# Side-chain replacements in a nanobody against a DUF3168 domain-containing protein

The target is a DUF3168 domain-containing protein from Microbacteriaceae, and the sequence shown may be one domain of it. Every structure and effect described here is predicted, and none rests on a binding measurement.

Target sequence: MGIVLASALVPTRFVDVEVLVLDFLTARIDAPVHTTVPAERPARFVRLWRNGGAAANRIVDRPQVTVEAWSTDSADAADLANRCRDLLLGAYTPMTLVRGVTEVSGPYSTPDPDTETPRYRFTVQLTVRAKR

Starting nanobody: QVQLQESGGGLVQAGGSLRLSCAASGTLDIILKMGWYRQAPGKERELVAGIGSDGFPLYADSVKGRFTISRDNAKNTVYLQMNSLKPEDTAVYYCAVYIYYRSGGGYDAQYWGQGTQVTVSS

A model of the two together, with the target as the first chain:
């Protein structure tokens, strides 16, 4: 009950950027997309996680998201990484609160140290408005 | 615990239409992708169509132009309209739902329906 000014009580919040990018890529990539390495690891998949980034102010966040493509074939891992990269850089506008995506580092080879499974990583920075 | 309630399969003549539906219930959080896979006898399970929470669809080449996927986020339900059916479409069709759970530091899981038989007679 106790009515307080509704606008004064609605805190600004930044969306979970991992969920946002996970949803976006999952819909557009024909490989599994995860935020953690699954216990039963697919031969071909994409992993992503927030790798830092700082809010510019109370209403704009600049998270950095690292994306990692795994495959049994190094050329395919690179192609999968580049597909994810192209989508994030060129087709991000359906992510409503995202105002821009810029490249922090392009895809590079980083095979899994335990199994030597081919994989490629890249990092983008998103500019994200707070949710009211 | 997630439950997927599938319906709409059956027997149809070539050129006919069927509409599959799949409703998710139980312990849900953020439902990301919903869709359909199929498996014909002696073949591996293959993606038919998927649809993200923003409505972006993805189709297998073999069904593009004939099948339409849609979802109702308020009902947590995905639909597959299958038109111009061919005998090659005969398979068990499995609903698949991909859910992200925010609790416990966040994790994702994929759930499968029990499957529904679609048979297209010539």
């Amino acid at each position: 009950m106790g009515i307080v000014l509704a606008s004064a009580l609605v805190p600004t919040r930044f969306v979970d950027v991992e969920v946002l990018v996970l949803d976006f890529l999952t819909a557009r990539i024909d490989a599994p997309v995860h935020t953690t390495v699954p216990a039963e690891r697919p031969a071909r998949f994409v992993r992503l996680w927030r790798n830092g980034g700082a809010a510019a102010n109370r209403i704009v966040d600049r998270p950095q998201v690292t994306v990692e493509a795994w495959s049994t074939d190094s050329a395919d891992a690179a192609d999968l990484a580049n597909r994810c990269r192209d989508l994030l850089l060129g087709a991000y506008t359906p992510m409503t609160l995202v105002r821009g995506v810029t490249e922090v580092s392009g895809p590079y080879s980083t095979p899994d140290p335990d199994t030597e499974t081919p994989r490629y990583r890249f990092t983008v920075q998103l500019t994200v408005r707070a949710k009211r | 615990q997630v439950q997927l309630q599938e319906s709409g399969g059956g027997l149809v003549q070539a050129g006919g239409s069927l509409r599959l539906s799949c409703a998710a219930s139980g312990t849900l959080d953020i439902i990301l992708k919903m869709g359909w896979y199929r498996q014909a006898p002696g073949k591996e399970r293959e993606l038919v169509a998927g649809i993200g929470s923003d409505g972006f669809p993805l189709y297998a080449d073999s069904v593009k132009g004939r099948f339409t996927i849609s979802r109702d986020n308020a009902k947590n339900t995905v639909y597959l309209q299958m038109n111009s059916l061919k005998p090659e479409d005969t398979a068990v069709y499995y609903c698949a739902v991909y859910i992200y759970y925010r609790s416990g530091g966040g994790y994702d899981a994929q759930y499968w329906g029990q499957g529904t038989q679609v048979t297209v007679s010539s």

Residues are numbered sequentially along each chain, without an antibody numbering scheme. The starting design sits across a target helix and the loop that follows it. In CDR1, Ile30 rests on target Val19, Leu32 on target Leu22 and Asp23, and Lys33 on target Thr26. In CDR2, Ser53 hydrogen-bonds to target Asp23, Asp54 forms a salt bridge with target Arg28, Phe56 lies against target Ala27 and Arg28, and Leu58 meets target Asp30.

In CDR3, Tyr100 covers target Val19 and Leu22. Tyr98 leans on target Thr26 and hydrogen-bonds to target His34 and the Val33 backbone, while Asp108 lies against target His34 and hydrogen-bonds to it and to the Thr35 backbone. This design is the first running best, and each later design is made from, and compared with, the running best at that point.

Design 1. With L32V in CDR1, the nanobody is predicted to bind more weakly. Leu32 lies against target Leu22 and Asp23, whereas valine meets Asp23 and Thr26 and no longer reaches Leu22. Binder Ile30 also leaves target Val19, and binder Asp108 loses its bond to the target Thr35 backbone. The shorter side chain probably gives up useful hydrophobic contact with the helix. Leu32 stays.

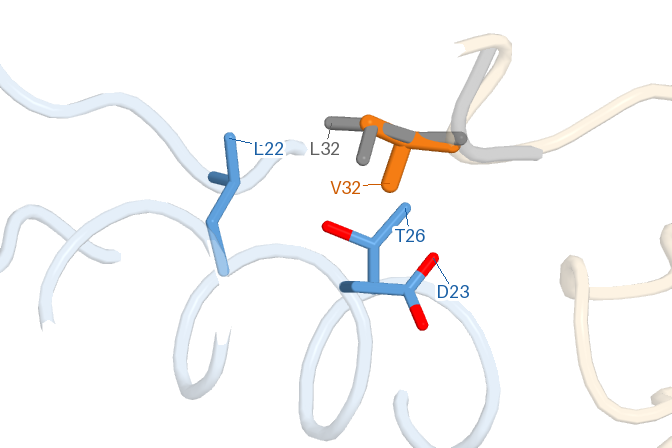
L32V is shown beside target Leu22, Asp23 and Thr26, with the old side chain in gray, the new one in orange and target residues in blue. Only one of the repeated predictions is pictured each time, with dashes for its possible hydrogen bonds; some don't hold up in repeat predictions, and the text doesn't count them.

Design 2. Y100M in CDR3 decreases predicted affinity. Tyrosine spans target Val19 and Leu22, but methionine keeps only Leu22. Binder Arg102 gains contact with target Val19 and a salt bridge to target Asp16, while binder Asp108 loses its bond to the target Thr35 backbone. A broad ring seems to cover this hydrophobic patch better than a flexible chain does, and Tyr100 is retained.

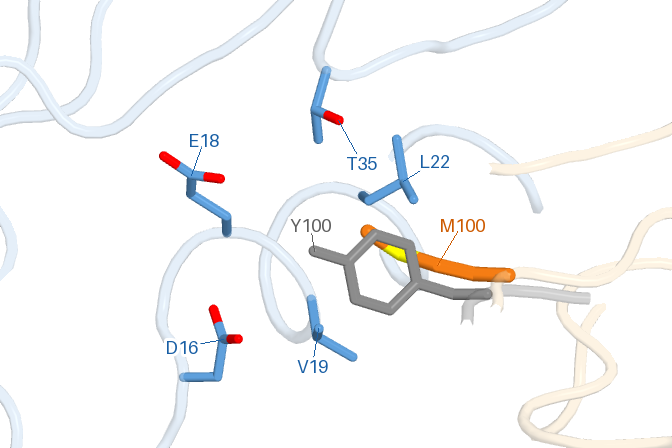
Y100M is shown with target Asp16, Glu18, Val19, Leu22 and Thr35.

Design 3. The replacement F56W in CDR2 is predicted to be harmful. Both rings lie against target Ala27 and Arg28, so the contacts do not explain the difference. The larger indole finds no new partner, and the running best is unchanged.

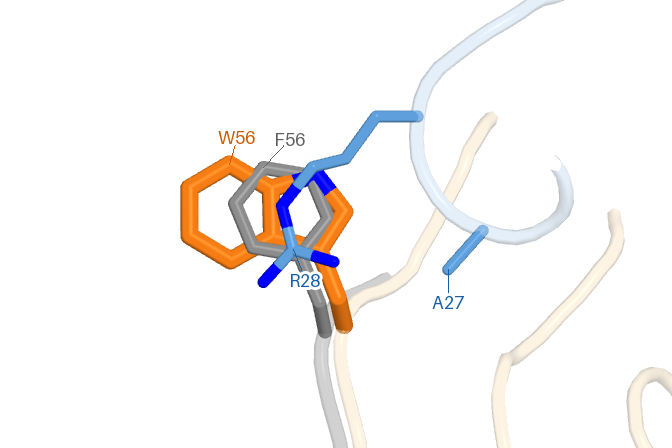
F56W is shown next to target Ala27 and Arg28.

Design 4. A109H in CDR3 leaves predicted affinity about the same. Neither alanine nor histidine makes a steady contact with the target, which fits a neutral result. The replacement is not carried forward here.

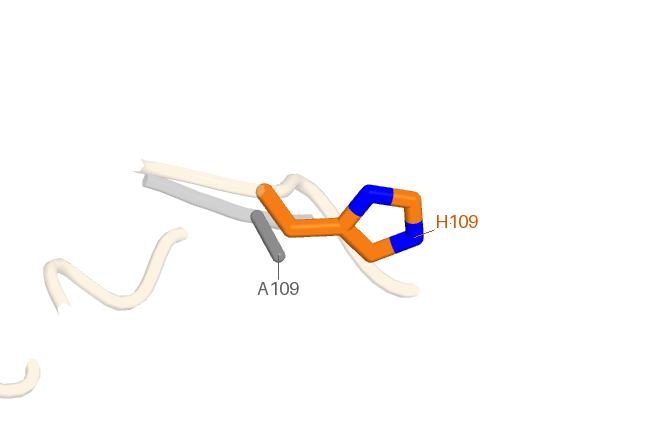
A109H is shown with no target residue close enough to be drawn.

Design 5. G52V in CDR2 is predicted to make binding much worse. Gly52 only grazes target Ala27, and with valine the nanobody has no reliable placement on the target. A branched side chain may not fit so near the helix, or the CDR2 backbone may need glycine's flexibility. Gly52 remains.

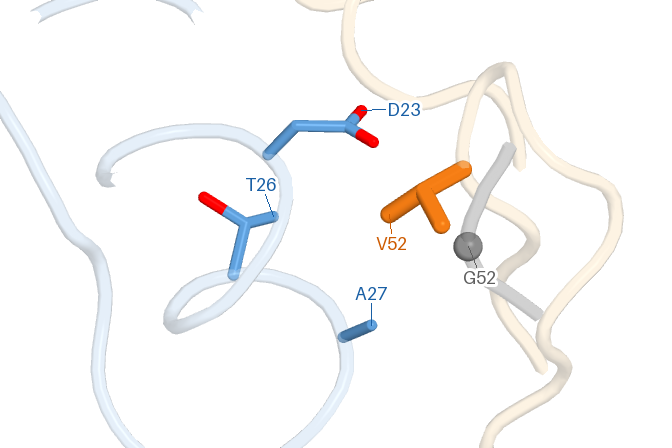
G52V is shown near target Asp23, Thr26 and Ala27.

Design 6. When F56Y, Y98I and G106E are combined, the modelled interaction gets stronger. Tyr56 keeps target Arg28 but leaves Ala27. Ile98 gives up the tyrosine's hydrogen bonds to target Val33 and His34 and only brushes Thr26. Glu106 replaces a glycine with no steady contact and puts a negative charge near target Asp16. Binder Leu32 gains target Thr26, but Ile30 and Asp108 of the binder lose some contact. These mostly subtractive changes do not explain the gain, and no single replacement can take the credit. All three enter the running best.

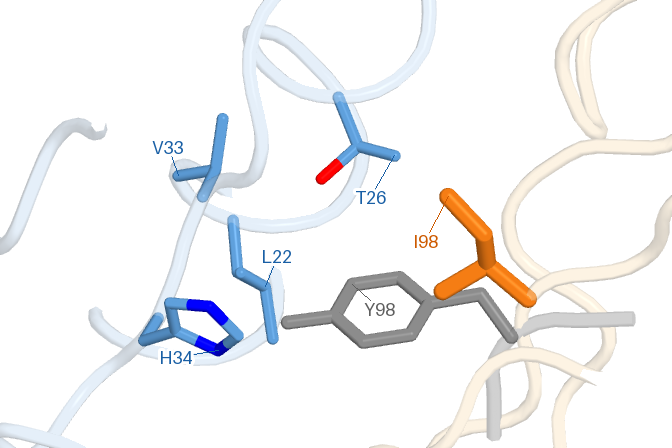
Y98I is shown with target Leu22, Thr26, Val33 and His34.

Design 7. D108V in CDR3 increases predicted affinity. Aspartate offers a hydrogen bond to target His34, while valine nestles against both His34 and Leu22. Binder Ile98 now settles on target Thr26, and binder Glu106 is no longer near target Asp16. The likely reason is that this partly hydrophobic spot suits a nonpolar side chain better than a carboxylate, which is costly to strip of water. Val108 is carried forward.

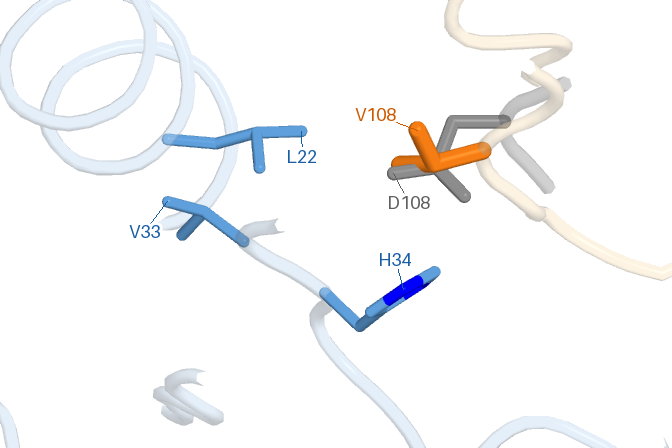
D108V is shown with target Leu22, Val33 and His34.

Design 8. A109H, now made on the running best with Val108, is predicted to bind more tightly. Again neither residue touches the target steadily, so the contacts offer no explanation. An indirect effect on CDR3 shape is possible, and the contrast with design 4 suggests that it depends on the surrounding sequence. His109 joins the running best.

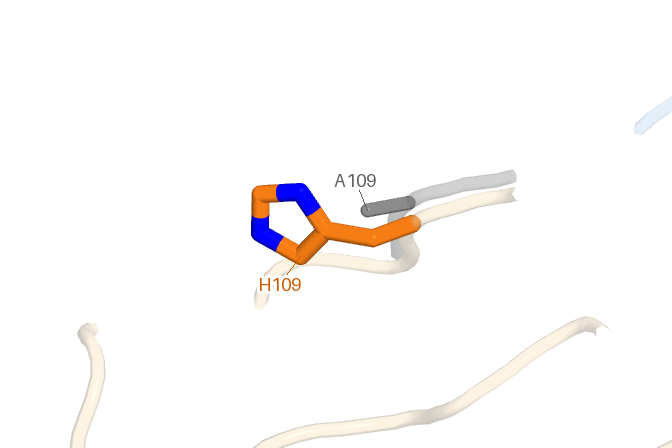
A109H is shown without target residues, as none lies close enough.

Design 9. Together, L58W, Y100L and V108M make the modelled interaction much weaker. Trp58 loses the leucine's contact with target Asp30. Leu100 keeps target Val19 but not Leu22, while Met108 retains valine's partners, Leu22 and His34. Binder Lys33 also loses the hydrogen bonds that the running best makes to the backbone of target Thr26 and Ile29, and framework Leu47 leaves target Asp30. The hold on both helix and loop appears to loosen, though the blame cannot be divided. None is kept.

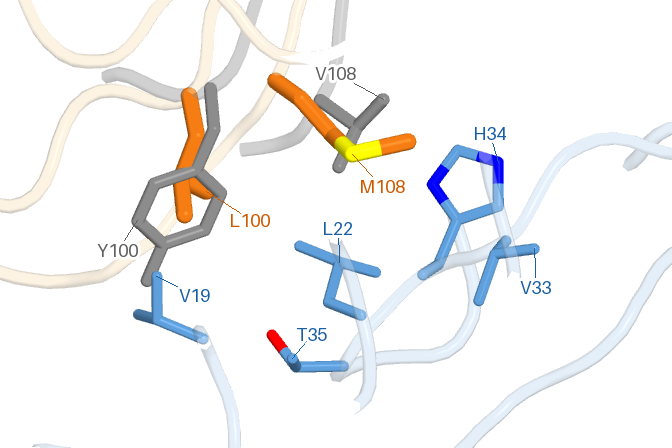
V108M and Y100L are shown with target Val19, Leu22, Val33, His34 and Thr35.

Design 10. The design with S53K, D54W and V108W is predicted to bind far more weakly. In the running best, these positions supply the hydrogen bond to target Asp23, the salt bridge to target Arg28 and the contact with target Leu22 and His34. The variant has no dependable pose, so its contacts cannot be read. Crowding by the larger side chains and loss of the charge pair are plausible causes, and the set is dropped.

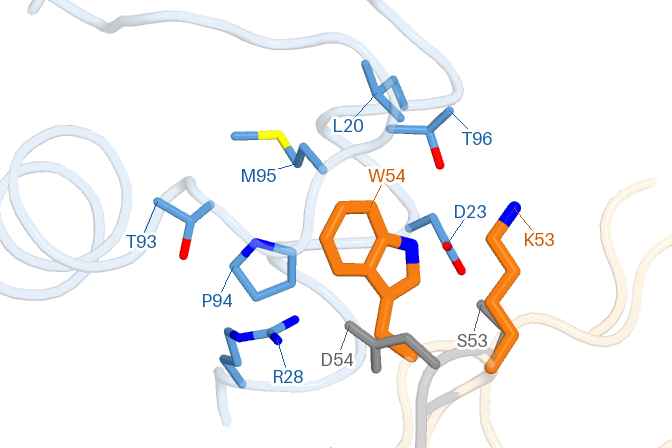
D54W and S53K are laid onto the earlier design's pose, with target residues including Asp23, Arg28 and Pro94.

Design 11. Predicted affinity decreases with V108T. Valine sits firmly against target Leu22 and His34, whereas threonine makes only glancing contact with these and Val33. The two side chains have nearly the same shape, so exchanging a methyl for a hydroxyl points to a preference for nonpolar surface, in agreement with design 7. Val108 stays.

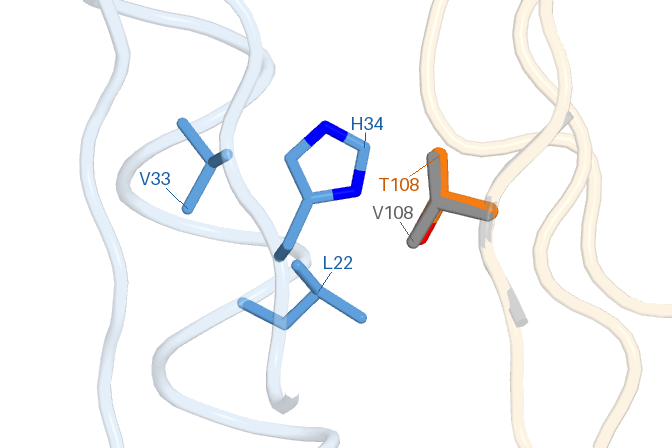
V108T is shown beside target Leu22, Val33 and His34.

Design 12. L32R, E106Y and V108T are jointly predicted to be very harmful. Arg32 forms a salt bridge with target Asp23 but gives up Leu22 and Thr26, and binder Ser53 loses its own bond to Asp23. Tyr106 removes a negative charge that by now lies near target Glu18, touches target Val19 and Thr35, and hydrogen-bonds to Asp16 and Thr35. Thr108 keeps target Leu22 and bonds to the Val33 backbone but leaves His34. Binder Leu58 and Tyr107 also reach target Ile29 and Pro38, respectively. The added contacts apparently cannot make up for those lost at the centre of the site, and the running best stands.

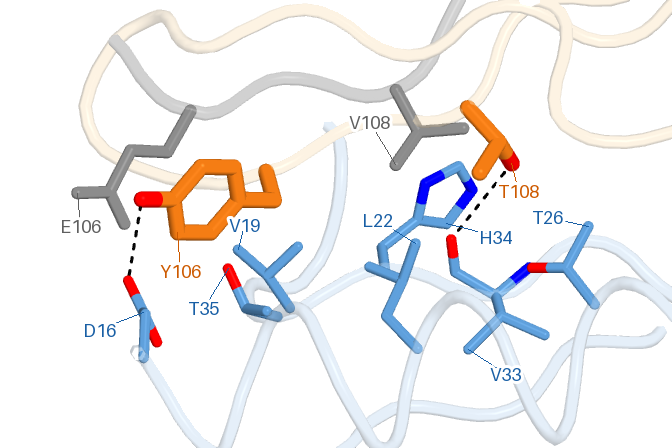
E106Y and V108T are shown with target residues including Asp16, Val19, Leu22, Val33, His34 and Thr35.

Design 13. The combination of Y56F, I99V and E106G is predicted to be harmless, with no clear gain. Phe56 lies on target Arg28 as tyrosine does, and position 99 has no steady target contact either way. Gly106 removes the charge near target Glu18 and skims Thr35 and Thr36, while binder Leu58 gains target Ile29. Two replacements from design 6 are reversed at no evident net cost, which hints that Y98I matters most there without isolating it. The running best is unchanged.

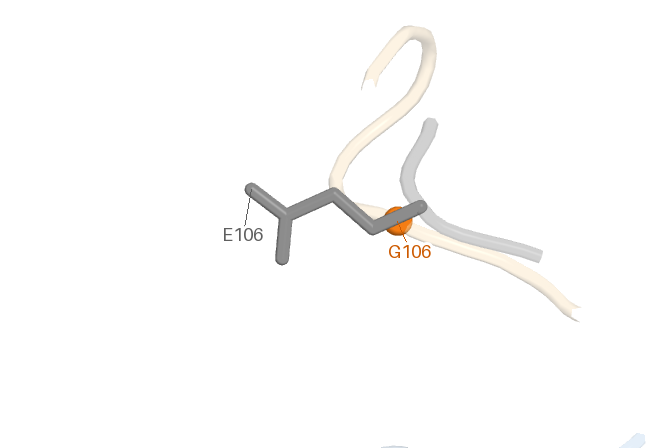
E106G is shown with no target residue near enough to appear.

Design 14. With I30L, Y56D and L58I, the nanobody is predicted to bind worse. Binder position 30 makes only light contact with target Val19 before and after. Asp56 stays against target Arg28 and adds a salt bridge, while Ile58 leaves target Asp30 and just grazes Ala27 and Arg28. Since binder Asp54 already pairs with that arginine, another acid may not repay the loss of the ring and the Leu58 contact. None is carried forward.

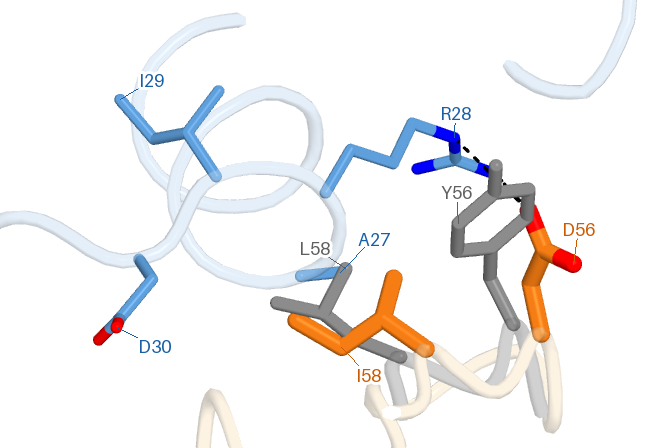
L58I and Y56D are shown with target Ala27, Arg28, Ile29 and Asp30.

Design 15. L32V, S53L and D54G bring a large decrease in predicted affinity. They shorten the leucine that covers target Leu22, Asp23 and Thr26, and remove the groups that bond to target Asp23 and Arg28. No trustworthy pose results. L32V is already unfavorable alone in design 1, and losing both polar anchors probably adds to the damage. The set is discarded.

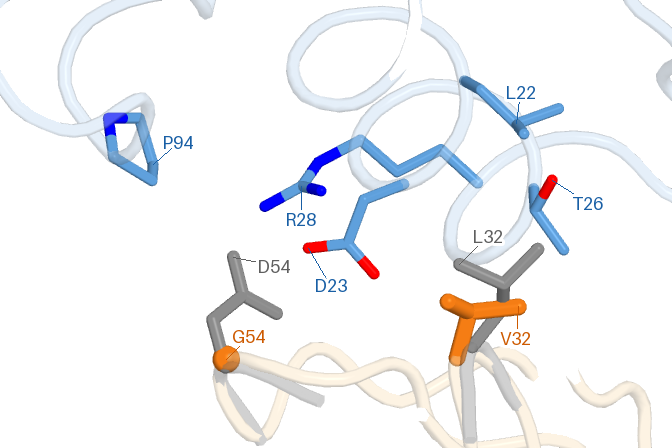
L32V and D54G are laid onto the earlier design's pose, with target Leu22, Asp23, Thr26, Arg28 and Pro94.

Design 16. The modelled interaction gets far weaker with L32K, D54E and I98S. Charged and polar groups replace the leucine on the target helix and the isoleucine on target Thr26, and the acid that pairs with target Arg28 grows longer. The placement of this variant is too uncertain to assign contacts. Lost hydrophobic surface is a reasonable suspect, but glutamate at position 54 cannot be judged separately. The running best stays.

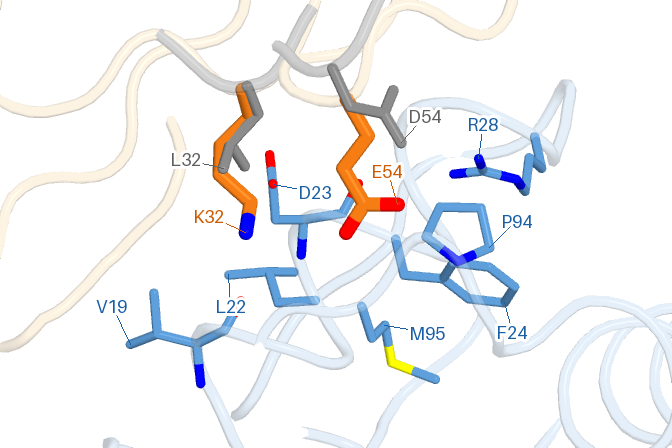
L32K and D54E are laid onto the earlier design's pose, with target residues including Leu22, Asp23 and Arg28.

Design 17. Carrying Y56F, I98R and V108A, the nanobody is predicted to bind much worse. Phe56 preserves the contact with target Arg28. Arg98 leaves target Thr26 for Pro32, and Ala108 loses target Leu22 and only brushes Val33 and His34. Because Y56F is part of the neutral design 13, the two CDR3 replacements are the likelier cause, both removing nonpolar bulk from between helix and loop. None is kept.

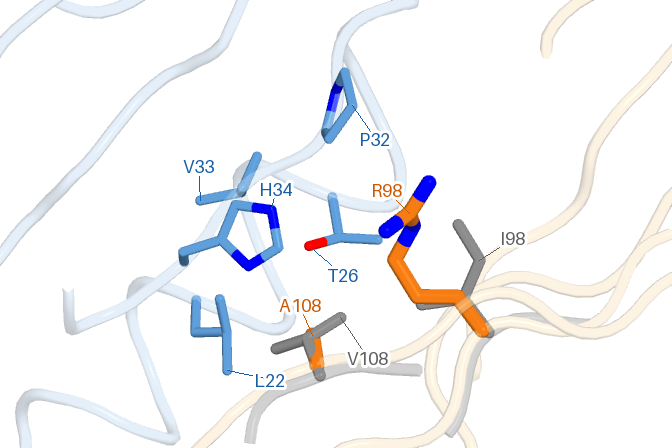
I98R and V108A are shown with target Leu22, Thr26, Pro32, Val33 and His34.

The overall best is design 8, which carries F56Y, Y98I, G106E, D108V and A109H. It is predicted to bind far more tightly than the starting design, and its interface is modelled with confidence.

Final nanobody: QVQLQESGGGLVQAGGSLRLSCAASGTLDIILKMGWYRQAPGKERELVAGIGSDGYPLYADSVKGRFTISRDNAKNTVYLQMNSLKPEDTAVYYCAVIIYYRSGGEYVHQYWGQGTQVTVSS

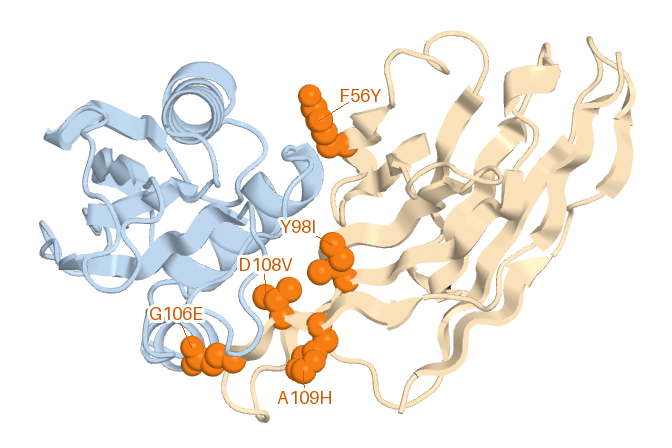
The whole final complex is shown with the target in pale blue, the binder in pale orange and the side chains that differ from the start as orange spheres.

Against this target, the predictions favor nonpolar cover over Val19, Leu22, Thr26 and the neighboring His34. The binder supplies it with leucine at 32, isoleucine at 98, tyrosine at 100 and valine at 108. The evidence is clearest at 108, where valine is preferred to both aspartate and threonine.

Around this core, the favored designs keep binder Ser53 bonded to target Asp23, Asp54 paired with target Arg28, and Lys33 bonded to the backbone of target Thr26 and Ile29. Binder Leu47 and Leu58 rest on target Asp30, although support for these surrounding contacts comes only from combined replacements. Binder position 52 is best left as glycine, and 56 suits phenylalanine or tyrosine. Glu106 appears dispensable, while His109 is predicted to help in the later sequence without a steady target contact.

The predictions argue against valine at binder position 52, tryptophan at 56, valine at 32 and methionine at 100. They also disfavor combinations that crowd or strip positions 53 and 54, or put charges at 32 or 98. A new salt bridge or hydrogen bond is not expected to pay off when it comes at the cost of the hydrophobic core.